Designing a nanobody against 6-carboxy-5,6,7,8-tetrahydropterin synthase

The starting design was a 125-residue nanobody whose three binding loops lay across helices and adjoining loops of its target, 6-carboxy-5,6,7,8-tetrahydropterin synthase from a gammaproteobacterium. All structures and binding changes described here were computational predictions, not experimental observations.

Target sequence: MEIYTLTTFVEFSSAHILNGHKGQCKQMHGHNWKVEVEVCGNKLDNIGMVMDFKEIKKSTNNIVGELDHEFLNDLEPFKEKNPTAENIAKYIFGRLNEVLSPRDVKVKSIKLWETERSAVKYTE

Starting nanobody: QVQLQESGGGLVQAGGSLRLSCAASGRIPEIYRMGWFRQAPGKEREFVAAISLRVGRTKYVDSVKGRFTISRDNSKNTVYLEMNSLKPEDTAVYYCGAQKEASRLELEPEAYDYWGQGTQVTVSS

The predicted pose of the binder on its target:
Amino acid sequence: MEIYTLTTFVEFSSAHILNGHKGQCKQMHGHNWKVEVEVCGNKLDNIGMVMDFKEIKKSTNNIVGELDHEFLNDLEPFKEKNPTAENIAKYIFGRLNEVLSPRDVKVKSIKLWETERSAVKYTE
Amino acid sequence: QVQLQESGGGLVQAGGSLRLSCAASGRIPEIYRMGWFRQAPGKEREFVAAISLRVGRTKYVDSVKGRFTISRDNSKNTVYLEMNSLKPEDTAVYYCGAQKEASRLELEPEAYDYWGQGTQVTVSS
Repeated sequence: MEIYTLTTFVEFSSAHILNGHKGQCKQMHGHNWKVEVEVCGNKLDNIGMVMDFKEIKKSTNNIVGELDHEFLNDLEPFKEKNPTAENIAKYIFGRLNEVLSPRDVKVKSIKLWETERSAVKYTE
Repeated sequence: QVQLQESGGGLVQAGGSLRLSCAASGRIPEIYRMGWFRQAPGKEREFVAAISLRVGRTKYVDSVKGRFTISRDNSKNTVYLEMNSLKPEDTAVYYCGAQKEASRLELEPEAYDYWGQGTQVTVSS
């Protein structure tokens, strides 16, 4: 069985602190987050696409748009959970799966770059 | 496709309270914000309040700040508008709206993709 994986990315900027953490993550600081999205499917439409990259990007941008230019700790998803890269990636993954649920695709992964060198990849 | 149904309107004396509800059904994951607008006879539909469904940010028009509270119950896909200290100028048909795009302005009616049919609020002196 052939499986196609579509990859695209979006960016957003936000600030956070990590309650209970020792060191510099204890203080508020900002990041330009890069979000790499993998969506997979095994069926092509009548023009040979699993789905339009523009739709993946639009849906992902809508989700991260609620996080963009925010202090993440003030947002409901992160009041009880530190907005770590792990928790942010999981949030985006779950929301995108909900948004894309009527499509014949699955979200394969969310890779969230906290810096140029450090990322968390969330998959299920 | 999202459907919105308002309820809770009615007649109340000035200084009184009402609670409006807006129940959403259909493709709930597609909507990012819900809001309340109102329209008095002969006037344009005006923004009252809005709430971002997942992150919880709220916004109010200045004339209702401190008197109205918007809230949500995501388990019931329902948004509420608690209206206290009601004044005759609050009399209007109140409409619930929902947005599919997180980047659009919450105070502009044309930025809302779905609308309910409205519920009448009448505040007598």

Numbering runs sequentially along each chain, without an antibody scheme, and residues are the nanobody's unless marked as the target's. CDR1 rested on the helical surface around target I63 and V99. CDR2 reached from target R95 to the loop bearing target E70 and L75, while CDR3 met target K58 and N62. Each new design was made from, and compared with, the best so far, called the reference.

Design 1. R54->Y replaced a CDR2 arginine that lay against target R95. The variant was predicted to bind better and became the reference. Tyrosine still leaned on target R95, so the gain probably came from keeping that packing while removing the repulsion between positive charges.

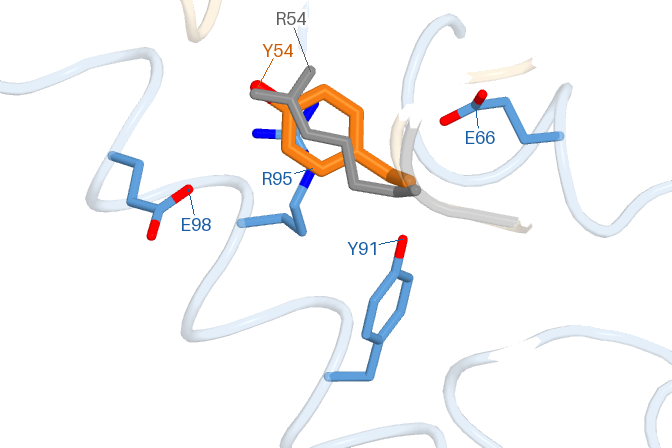
R54->Y beside target E66, Y91, R95 and E98, with the old side chain gray, the new one orange and target residues blue. The close-ups each come from a single predicted structure, whose polar contacts are dashed; only those that persist from model to model count as bonds in the text.

Design 2. R27->F + P29->R + Y54->K altered CDR1 and CDR2. R27 had hydrogen-bonded to the backbone of target E98 and V99, P29 had met target R95 and E98, and Y54 had touched target R95. With these changes, the modelled complex weakened greatly. No reliable pose emerged. Positive charges near target R95 were a plausible cause, though no change was isolated.

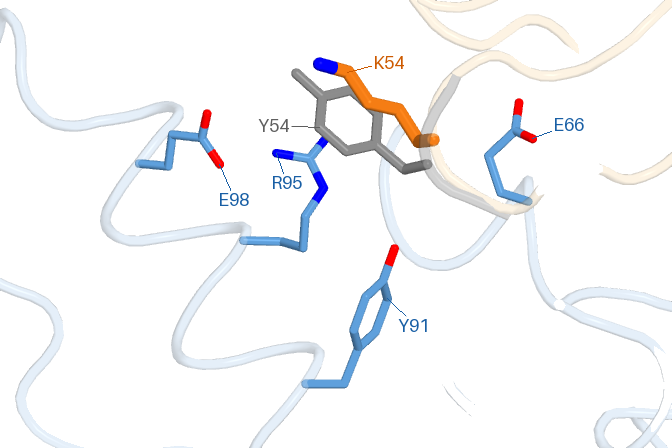
Y54->K near target E66, Y91 and R95.

Design 3. V55->H replaced a CDR2 valine that nestled against target E66 and L75, its backbone hydrogen-bonded to that of target E76. The change was expected to weaken binding severely. The nanobody could not be placed with confidence, perhaps because a larger, polar ring fitted this partly hydrophobic site poorly.

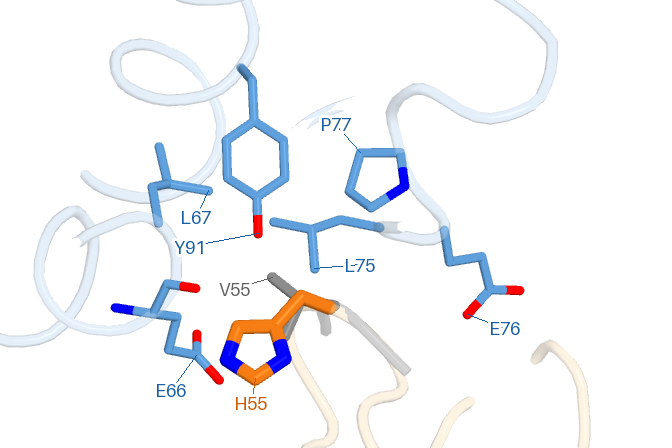
V55->H among target E66, L75, E76 and P77.

Design 4. Y32->K removed a CDR1 ring lying on target N62, I63 and E66. In predicted binding, this was a step backward. Lysine kept touching target N62 and E66 but brought its charge near target R95, a likely source of repulsion. R27 also lost its packing against target P102.

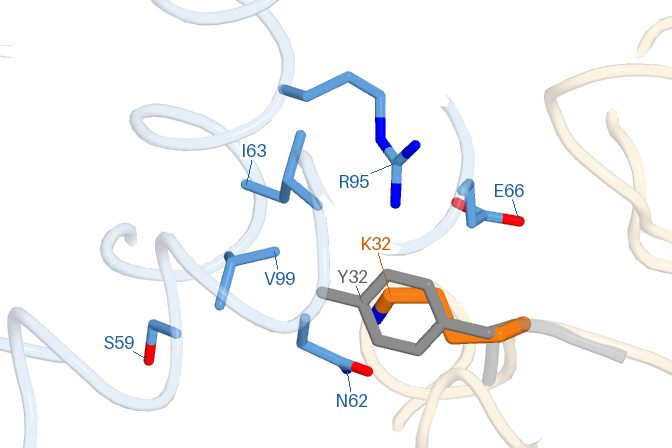
Y32->K beside target N62, I63, E66 and R95.

Design 5. V55->S put serine in place of the valine against target E66 and L75. The variant was predicted to bind far worse. It had no dependable pose. Since small and large polar residues both fared badly, valine's hydrophobic shape probably mattered.

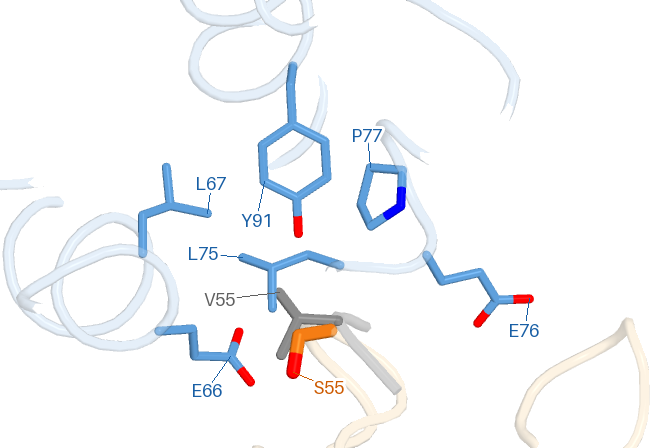
V55->S among target E66, L67, L75 and E76.

Design 6. Y32->S shortened the side chain covering target N62, I63 and E66. The modelled complex held about as well as before, and the reference stayed. Serine only grazed target N62 and E66, and A102 stopped packing against target N62. The ring thus seemed dispensable, supporting charge as lysine's problem.

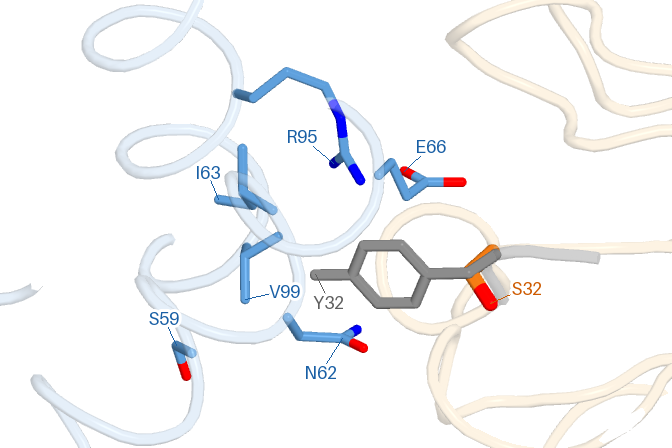
Y32->S beside target N62, I63 and E66.

Design 7. P29->L + S52->G replaced the proline touching target R95 and E98 and a CDR2 serine that brushed target E66. The pair was expected to weaken binding sharply. No trustworthy pose resulted. Losing proline and adding glycine may each have loosened a loop.

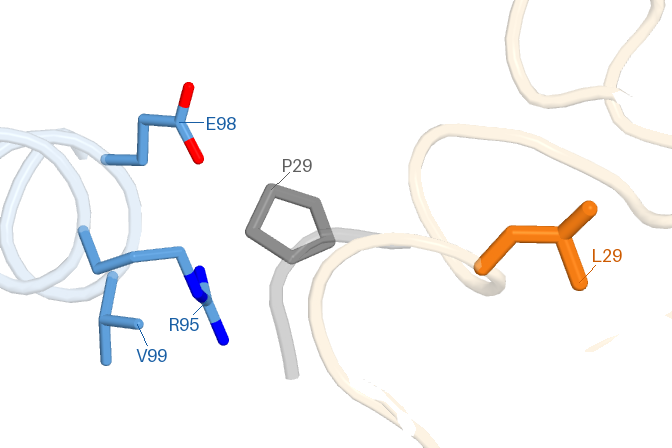
P29->L beside target R95, E98 and V99.

Design 8. S52->T + Y54->N changed the serine skimming target E66 and the tyrosine against target R95. In computed binding, this was a large step backward. The placement was uncertain, leaving no contacts to show which change was responsible.

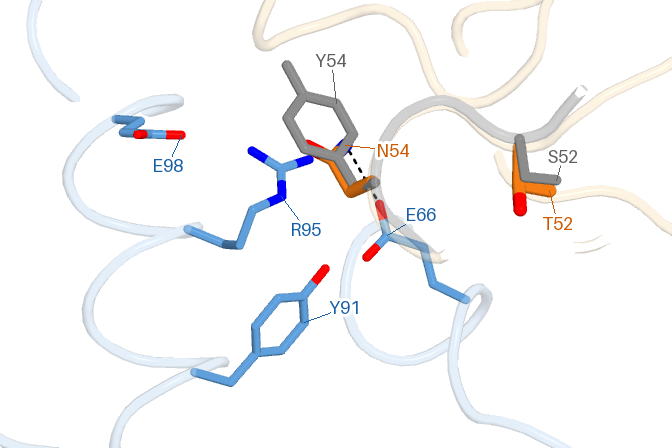
S52->T + Y54->N near target E66, Y91 and R95.

Design 9. E101->D + L105->N changed two CDR3 residues: a glutamate salt-bridged to target K58 and a leucine without lasting target contact. The variant was predicted to bind better, and both changes joined Y54 in the reference. D101 only brushed target K58 and N62, N105 made no steady contact, and P29 gained packing against target V99. The salt bridge appeared expendable, but the contacts did not clearly explain the gain.

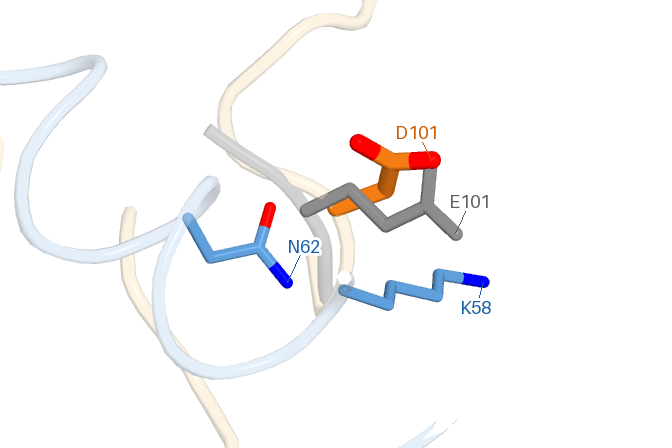
E101->D beside target K58 and N62.

Design 10. R27->F + Y32->E + V55->A replaced the arginine bonded to target E98, V99 and S101, the ring on target N62 and I63, and the valine on target E66 and L75. Owing to these changes, the modelled complex became much weaker. Its pose was unresolved. Trimming V55 may have contributed, given that position's sensitivity.

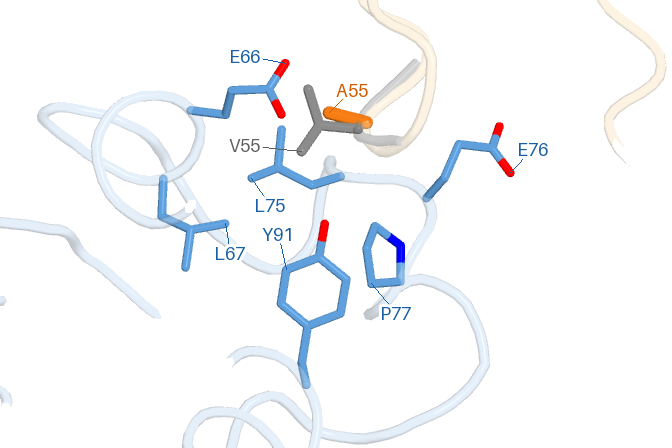
V55->A among target E66, L75 and P77.

Design 11. R57->K + R104->G changed a CDR2 arginine salt-bridged to target E70 and a CDR3 arginine with no stable target partner. The pair was expected to leave binding about as it was, and was not kept. Lysine preserved the bridge and lay against target E70 and L75, while G104 remained unengaged. Either positive residue seemed to suit position 57.

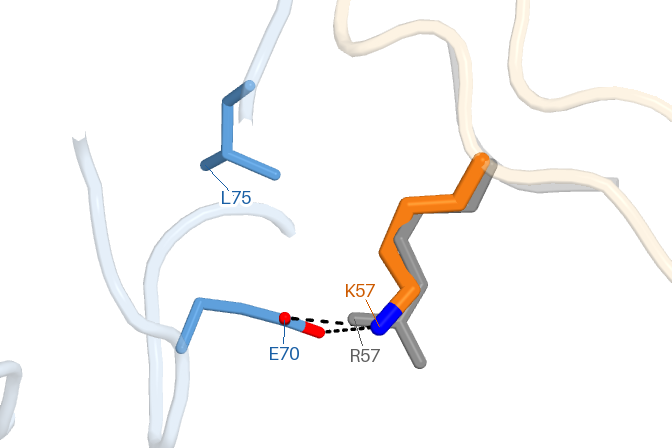
R57->K beside target E70 and L75.

Design 12. Y32->F + V55->I altered the ring on target N62 and I63 and the valine on target E66 and L75. Predicted binding showed neither gain nor loss, so the reference stood. Isoleucine kept valine's contacts, consistent with a preference for branched hydrophobic residues. F32 added target E66 and R95, and A102 reached target E66, perhaps offsetting contacts that R27 and P29 lost around target E98 and V99.

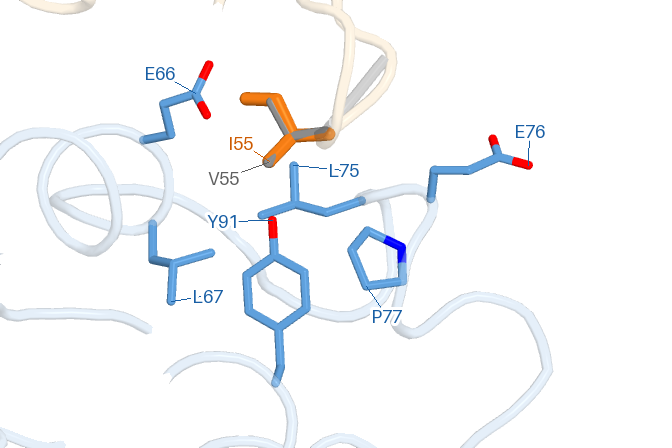
V55->I among target E66, L75 and E76.

Design 13. P29->L + Y32->F replaced the proline on target E98 and V99 and the tyrosine on target N62 and I63. The variant was predicted to bind far worse. F32 added target E66, but L29 held only target E98, and R27 lost contacts with target E98, V99 and P102. Because F32 had been tolerated alongside I55, suspicion fell on losing proline, which may have shaped CDR1.

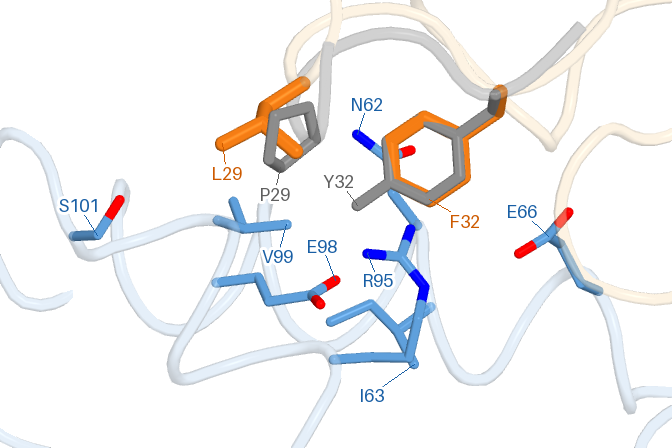
P29->L + Y32->F near target N62, I63, E98 and V99.

Design 14. S103->R lengthened a CDR3 residue that lightly touched target N62. Owing to this change, the modelled complex weakened. Yet arginine hydrogen-bonded to target E11 and N61, rested on target G65 and formed a salt bridge with target D68. R27 lost its bond to target E98, but the contacts offered no clear explanation overall.

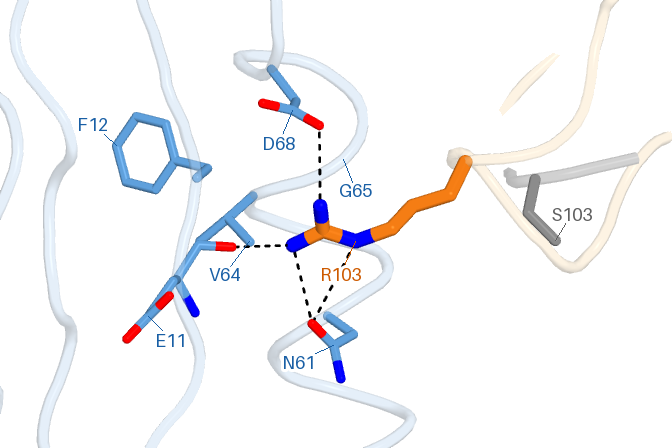
S103->R near target E11, N61, G65 and D68.

Design 15. Y54->N, now alone, replaced the ring against target R95. The change was expected to weaken binding. Asparagine touched and hydrogen-bonded to target E66 and R95, while R27 lost its bond to target E98. A broad aromatic face may have been worth more than polar bonds that competed with water.

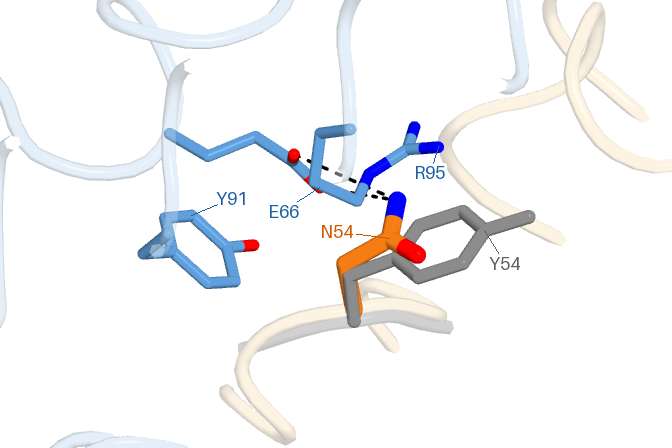
Y54->N beside target E66, Y91 and R95.

Design 16. R27->N + Y32->K + Y54->R changed the arginine bonded to target E98, V99 and S101 and the tyrosines covering target N62, I63 and R95. In predicted binding, this fell far behind the reference. No convincing pose was found. Both new positive residues had previously sat near target R95, again suggesting repulsion.

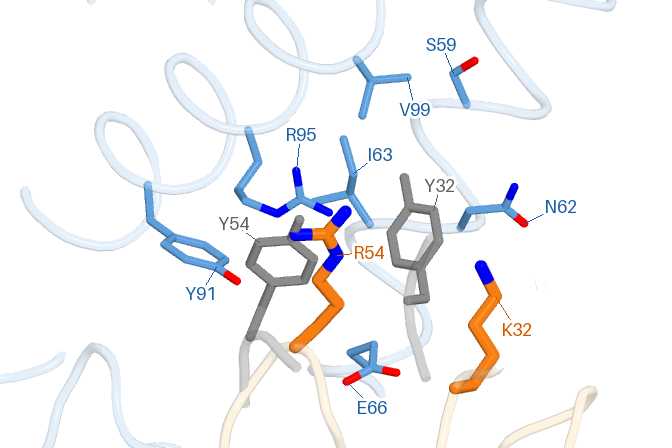
Y32->K + Y54->R near target N62, E66 and R95.

Design 17. R57->K + K100->L + A111->E changed the partner of target E70, a CDR3 lysine grazing target N62, and a CDR3 alanine without steady target contact. The variant was predicted to bind better and became the reference. K57 kept the salt bridge and pressed against target E70 and L75, L100 still grazed target N62, and E111 found no lasting partner. R27 lost contacts with target E98, V99 and P102. K57 had made the same contacts in design 11 without a gain, so the improvement remained unexplained.

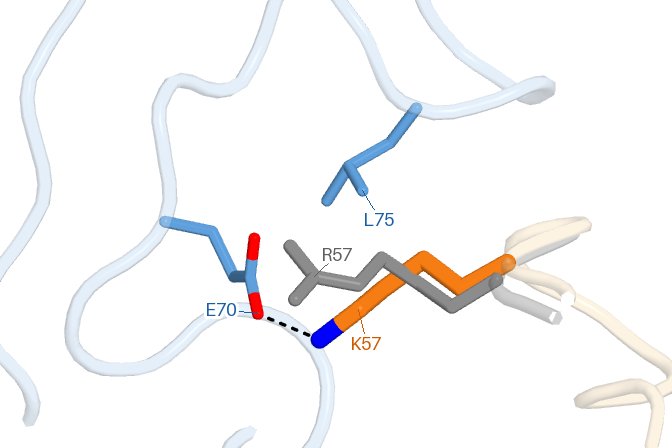
R57->K with target E70 and L75.

Design 17 was the best overall, with predicted binding far better than the start and a confidently modelled interface. It carried R54->Y + R57->K + K100->L + E101->D + L105->N + A111->E.

Final nanobody: QVQLQESGGGLVQAGGSLRLSCAASGRIPEIYRMGWFRQAPGKEREFVAAISLYVGKTKYVDSVKGRFTISRDNSKNTVYLEMNSLKPEDTAVYYCGAQLDASRNELEPEEYDYWGQGTQVTVSS

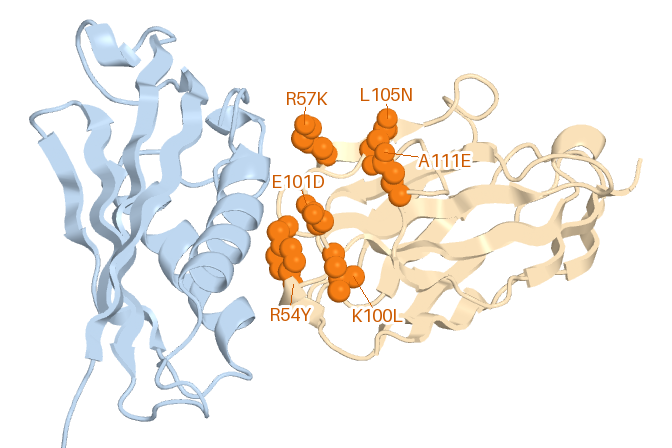
The final complex, with the target pale blue, the nanobody pale orange and side chains differing from the start as orange spheres.

Against this target, the predictions favored a CDR2 with tyrosine at 54 against target R95, a branched hydrophobic residue at 55 against target E66 and L75, and a positive residue at 57 facing target E70. They favored keeping P29 on target E98 and V99, whereas position 32 accepted neutral side chains of different sizes. Backbone hydrogen bonds from P29, V55 and A102 to target R95, E76 and N62, respectively, completed the interface. The CDR3 changes were supported only in groups. The predictions disfavored positive charge near target R95, polar residues at 55 and arginine at 103, and extra contacts alone did not signal a better design.